Q: How can a nanobody grip a surface that mixes acidic and basic side chains, exposed rings and a serine-rich loop? The target is a YopX protein domain-containing protein from Hyphomicrobiales.

Target sequence: MKYYVSFQQFDKSIGRPIDNPSSSDFETDELGMLPAVGDYVHLEPLKDRDSPRYSGRVKSRLFTYYDDTRCGINIVVEENDDDKWGEVIKE

Starting nanobody: QVQLQESGGGLVQAGSSLRLACAATGSISSDSTMGWYRQAPGKQRGMVAIIESDGTAYYADSVKGRFTISRDNAKNTVYLQMNSLKPEDTATYYCHARNYYLRDGIPMGTSYWGQGTQVTVSS

A: It has to match charges, cover nonpolar patches and offer hydrogen bonds that can compete with water. All structures and binding effects here are computed, not measured. Numbering runs sequentially along each chain, without an antibody scheme. Every swap is made in the binder, on the template, meaning the best design so far.

Q: What comes of Glu52 to Tyr in CDR2 with Arg103 to Tyr in CDR3?

A: The pair scores above the start and becomes the template. Tyr103 packs on the target's Tyr4 and Glu27 as arginine did, trading the Glu27 salt bridge for a hydrogen bond. Tyr52 grazes target Pro17 and Ile18, where glutamate had no steady partner. Either swap could be responsible.

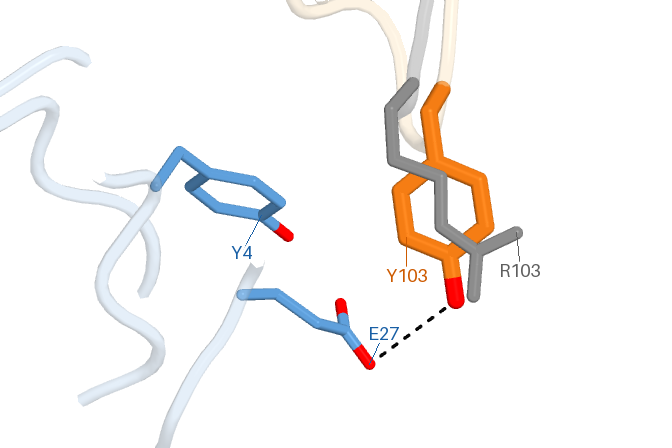
Arg103 to Tyr beside target Tyr4 and Glu27, with the old side chain gray, the new one orange and the target's residues blue. Here and below, any dashes link polar atoms that lie close in one sampled model; the description keeps to bonds found in a majority of the models.

Q: How about Arg98 to Tyr, Tyr103 to Arg and Thr110 to Glu, all in CDR3?

A: Predicted affinity falls, so the template stays. Arg98 forms salt bridges with the target's Asp19 and Asp25, which neutral tyrosine cannot replace, though it hydrogen-bonds to Asp25. Arg103 regains its bridge to target Glu27 but leaves Tyr4, and Glu110 pairs with target Lys47. These new charge pairs apparently fail to cover the losses.

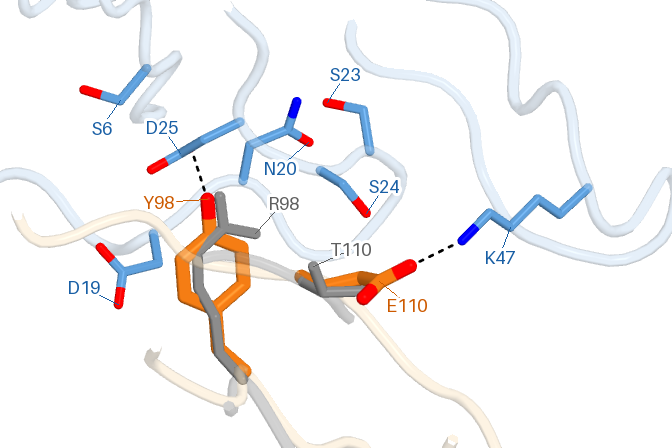
Arg98 to Tyr and Thr110 to Glu, with target Asp19, Asp25 and Lys47.

Q: And Tyr58 to Gln with Tyr59 to Ala, in CDR2?

A: The calculation strongly disfavors them. Tyr58 rests on the target's Ile14 and Arg16 and hydrogen-bonds to that arginine, while glutamine keeps only Ile14. Tyr59 hardly reaches the target, so losing Arg16 is the likelier cause, although alanine might also weaken the nanobody's own packing.

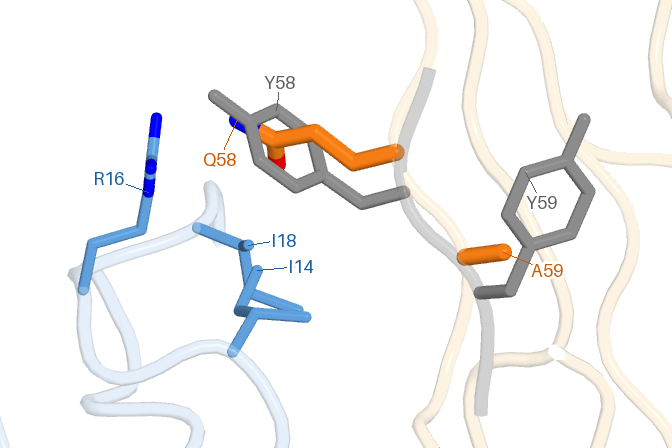
Tyr58 to Gln and Tyr59 to Ala near target Ile14, Arg16 and Ile18.

Q: What happens in CDR3 with His96 to Phe, Arg98 to Tyr and Met108 to Tyr?

A: This trial scores far below the template, and no reliable binding arrangement emerges. In the template, His96 packs on target Pro21 and bonds to its backbone, Arg98 holds the aspartates, and Met108 lies against target Tyr4, Asp25 and Phe26. Stiff rings may fit these places poorly, but the cause cannot be pinned down.

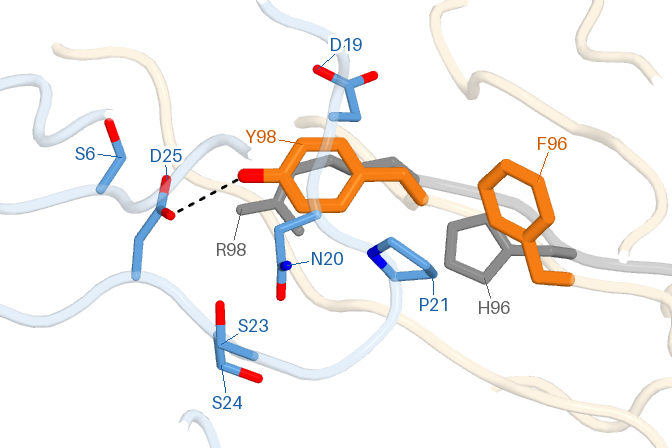
Arg98 to Tyr and His96 to Phe, with target Asp19, Pro21 and Asp25.

Q: What about the CDR3 stretch of Asp104 to Ile, Gly105 to Asp and Ile106 to Arg?

A: Predicted affinity falls sharply, and the binder shifts on the target. Ile104 reaches target Tyr66 but gives up aspartate's hydrogen bond to Tyr4. Asp105, like glycine, only brushes target Arg70. Ile106 was nestled against Tyr4, Tyr66 and Arg70, whereas arginine finds no lasting partner, plausibly because a positive charge suits neither that nonpolar patch nor the neighboring arginine.

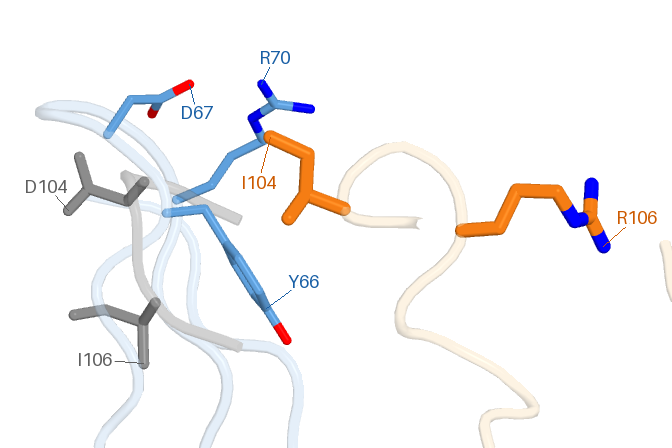
Asp104 to Ile and Ile106 to Arg near target Tyr66 and Arg70, with the old binder laid onto the new pose.

Q: How do Tyr100 to Asn, Ile106 to Gly and Ser111 to His fare in CDR3?

A: They are computed to be very unfavorable, leaving the binder's placement uncertain. The swaps disturb Tyr100's hydrogen bond to target Asp19 and Ser111's bonds to the backbone of target Pro21 and Ser23. Glycine also leaves no side chain to cover target Tyr4 and Tyr66. Any of these could matter.

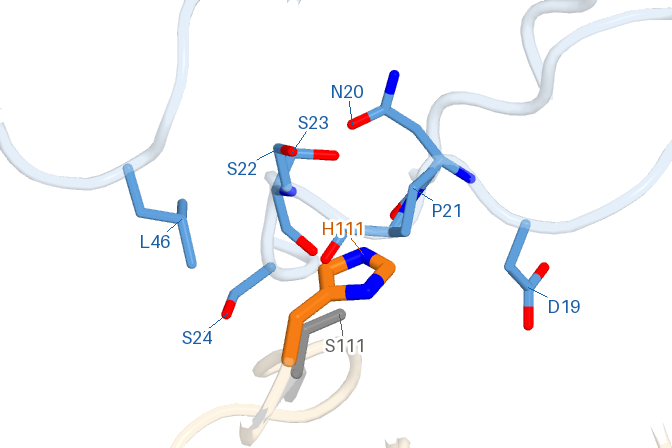
Ser111 to His beside target Asp19 through Ser24, with the variant laid onto the earlier design's pose.

Q: What of Arg98 to Thr with Thr110 to Ser?

A: The result scores below the template. Thr98 hydrogen-bonds to target Asp19, but the salt bridges and the bonds to the backbone of target Asn20 and Ser23 vanish. Position 110 skims target Ser24 either way, which points to arginine's charge and reach as the main loss.

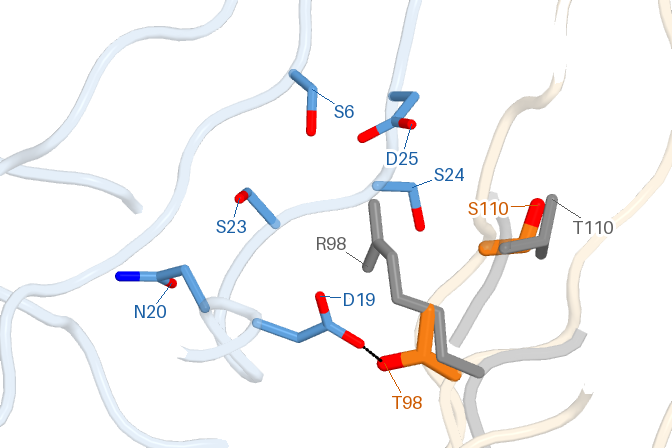
Arg98 to Thr and Thr110 to Ser, with target Asp19, Ser24 and Asp25.

Q: Back in CDR2, what do Tyr52 to Arg and Tyr58 to Phe do?

A: They are heavily disfavored by the calculation. Arg52 loses tyrosine's light touch on target Pro17 and Ile18. Phe58 stays on target Ile14 but, like glutamine, lets go of Arg16. This suggests that the ring needs its hydroxyl, though an arginine placed near the target's Arg16 may also cost something.

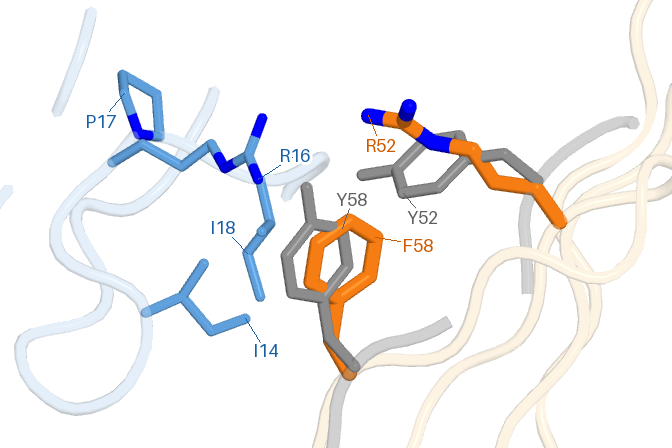
Tyr58 to Phe and Tyr52 to Arg beside target Ile14, Arg16, Pro17 and Ile18.

Q: And Tyr103 to Asn with Gly105 to Ser?

A: Predicted affinity drops steeply as the binder settles into a different position. Asn103 abandons the target's Tyr4 and Glu27 and merely grazes Arg70, while Ser105 loses glycine's faint contact with Arg70. Asparagine is probably too short for tyrosine's job, and serine may restrict the loop's shape.

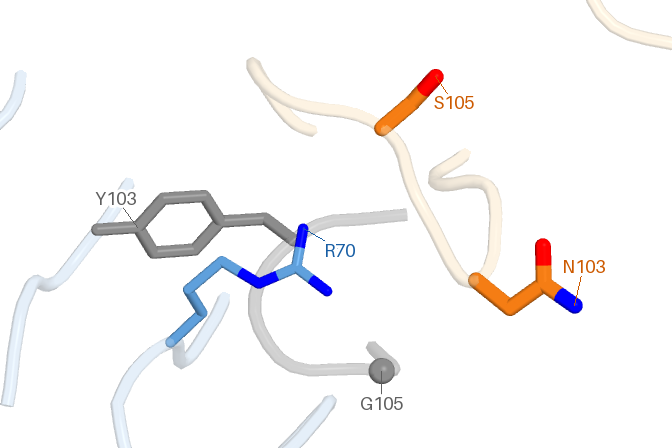
Tyr103 to Asn and Gly105 to Ser near target Arg70, with the old binder laid onto the new pose.

Q: Where do Arg98 to Asn, Ile106 to Phe and Gly109 to Asn lead?

A: They score far below the template, with no dependable model of the complex. Arg98's charge is gone, and position 106 must accommodate a bulkier group. Gly109, in CDR3, bonds through its backbone to target Asp25, an approach that a side chain might obstruct. The effects cannot be separated.

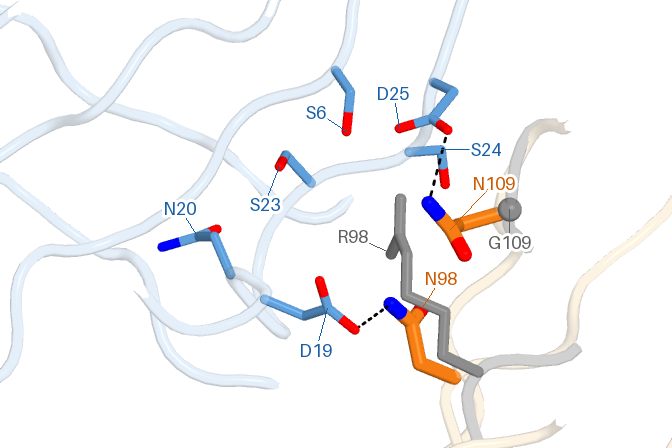
Arg98 to Asn and Gly109 to Asn, with target Asp19, Ser23 and Asp25.

Q: What is the effect of Ile106 to Val, Thr110 to Glu and Ser111 to Tyr?

A: Predicted affinity rises, and this design becomes the template. Where serine offered backbone hydrogen bonds, Tyr111 spreads over the target's Pro21 through Ser24 and Lys47, while bonding to the backbone of Ser22. Glu110 gains a salt bridge with Lys47. Val106 releases target Arg70 but still covers Tyr4 and Tyr66. Broader coverage of the loop is a plausible reason, though no swap is isolated.

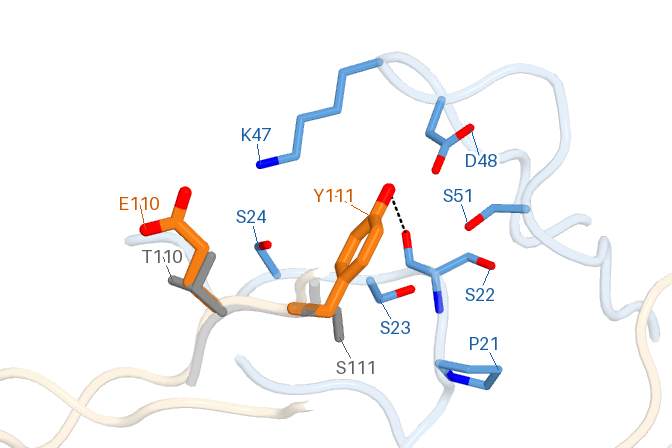
Ser111 to Tyr and Thr110 to Glu, with target Pro21 through Ser24 and Lys47.

Q: How does the template take Thr33 to Ser in CDR1, with Tyr58 to Asn and Tyr111 to His?

A: The set is computed to be highly unfavorable. Ser33 gains a hydrogen bond to target Asp19, but binder Arg98 loses its salt bridge there. Asn58 keeps target Ile14 and drops Arg16. His111 bonds to the target loop's backbone, yet packs only against Pro21, much less of the loop than tyrosine covers.

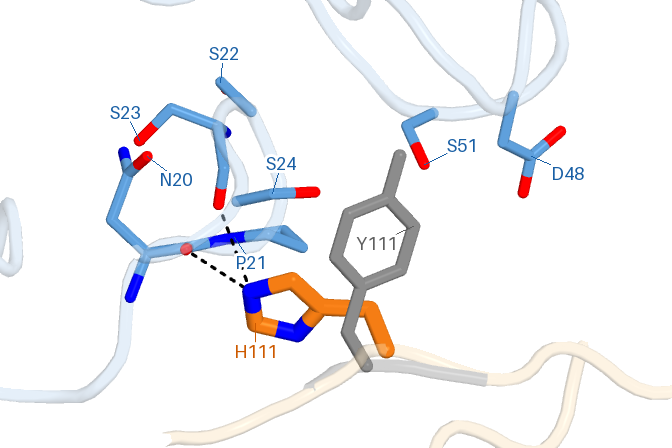
Tyr111 to His beside target Asn20 through Ser24.

Q: What about Tyr103 to Ile, Gly109 to Leu and Tyr111 to Gln?

A: The variant scores far lower, and the binder moves. Ile103 holds on to neither Tyr4 nor Glu27 of the target. Leu109 forfeits glycine's hydrogen bonds to target Asp25, perhaps through crowding, and Gln111 trades tyrosine's broad contact for target Asp19 and Asn20.

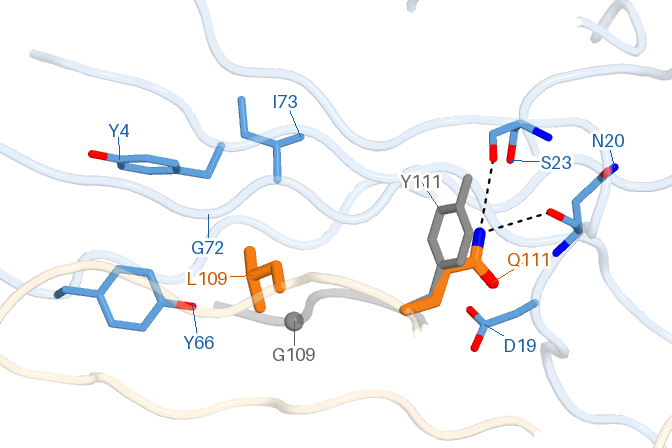
Tyr111 to Gln and Gly109 to Leu near target Asp19, Asn20 and Tyr66, with the old binder laid onto the new pose.

Q: And Tyr103 to Arg with Tyr111 to Asn?

A: The calculation disfavors the pair. Arg103 packs on target Tyr4 and restores the salt bridge to Glu27, but binder Asp104 now lies near that same negative charge. Asn111 bonds well to the target loop's backbone while packing only on Pro21. Hydrogen bonds appear not to replace a ring's coverage.

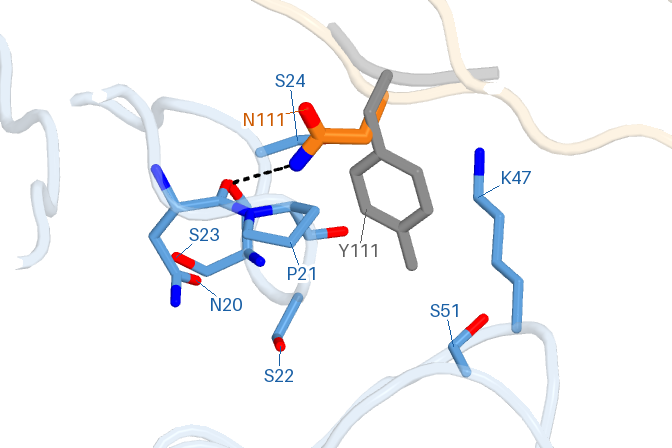
Tyr111 to Asn, with target Asn20 through Ser24 and Lys47.

Q: What if Tyr103 to Arg comes with Tyr111 to Ser?

A: Predicted affinity falls here too. Ser111 bonds to the backbone of target Pro21 and Ser23 without tyrosine's packing. Arg103 bridges to target Glu27, and binder Asp104 again approaches Glu27, though it also pairs with target Lys2. The two tyrosines together outperform the starting residues, but their individual shares remain unknown.

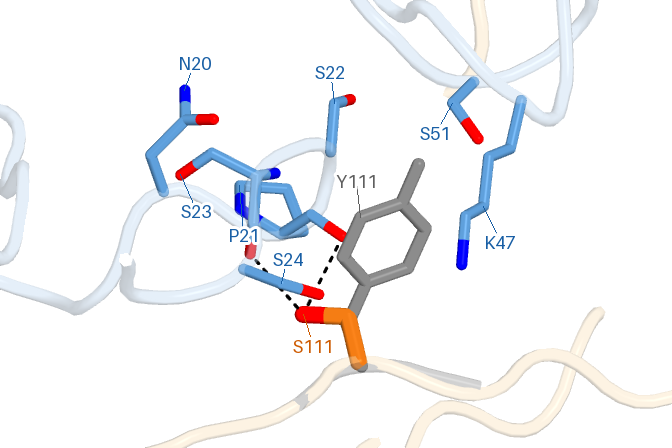
Tyr111 to Ser beside target Pro21 through Ser24 and Lys47.

Q: What do Ile28 to Phe in CDR1 and Gly105 to Glu bring?

A: They are computed to be favorable and are carried forward. Glu105 turns a passing contact with target Arg70 into a salt bridge, while neither residue at 28 steadily meets the target. The charge pair is the likelier explanation. Aspartate at 105 made no such bridge, possibly for lack of reach, though it came with other swaps and a shifted binder.

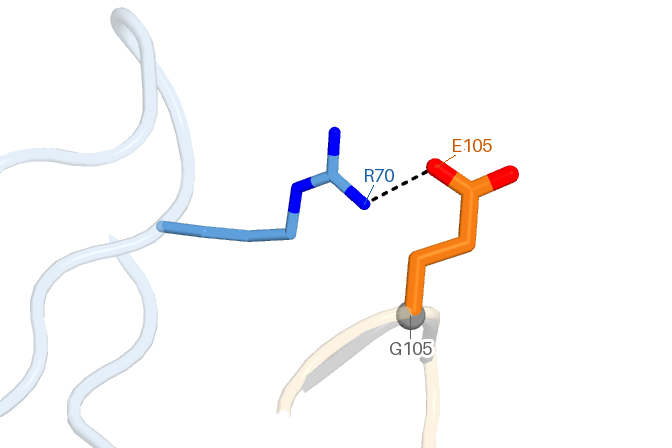
Gly105 to Glu beside target Arg70.

Q: Which design is best overall?

A: This last one, which scores far above the start and has a confidently predicted interface. It carries Phe28, Tyr52, Tyr103, Glu105, Val106, Glu110 and Tyr111. In its model, Tyr111 also hydrogen-bonds to target Asp48, and Glu110's bridge to Lys47 is no longer evident.

Final sequence: QVQLQESGGGLVQAGSSLRLACAATGSFSSDSTMGWYRQAPGKQRGMVAIIYSDGTAYYADSVKGRFTISRDNAKNTVYLQMNSLKPEDTATYYCHARNYYLYDEVPMGEYYWGQGTQVTVSS

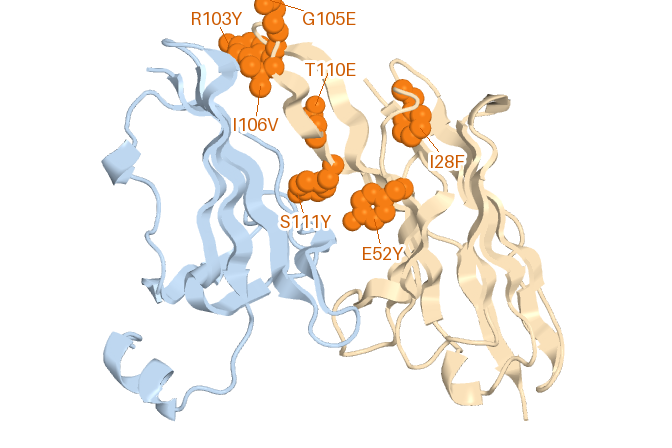
The final complex, with the target pale blue, the binder pale orange and side chains that differ from the start as orange spheres.

Q: So what does this target want from a binder?

A: The predictions favor tyrosines that both pack and hydrogen-bond: at 58 against the target's Ile14 and Arg16, at 103 against Tyr4 and Glu27, and at 111 along the loop from Pro21 to Ser24. They favor arginine at 98 for target Asp19 and Asp25, and glutamate at 105 for target Arg70.

Position 106 seems to need a modest aliphatic side chain over target Tyr4 and Tyr66, with Met108 packing nearby and glycine at 109 letting the backbone meet target Asp25. Binder His96 and the framework's Tyr37 and Trp113 surround target Pro21.

The calculations argue against neutralizing 98, shrinking those tyrosines, adding a side chain at 109, or putting charge, a ring or glycine at 106. Because the swaps come in groups, each of these preferences is an inference.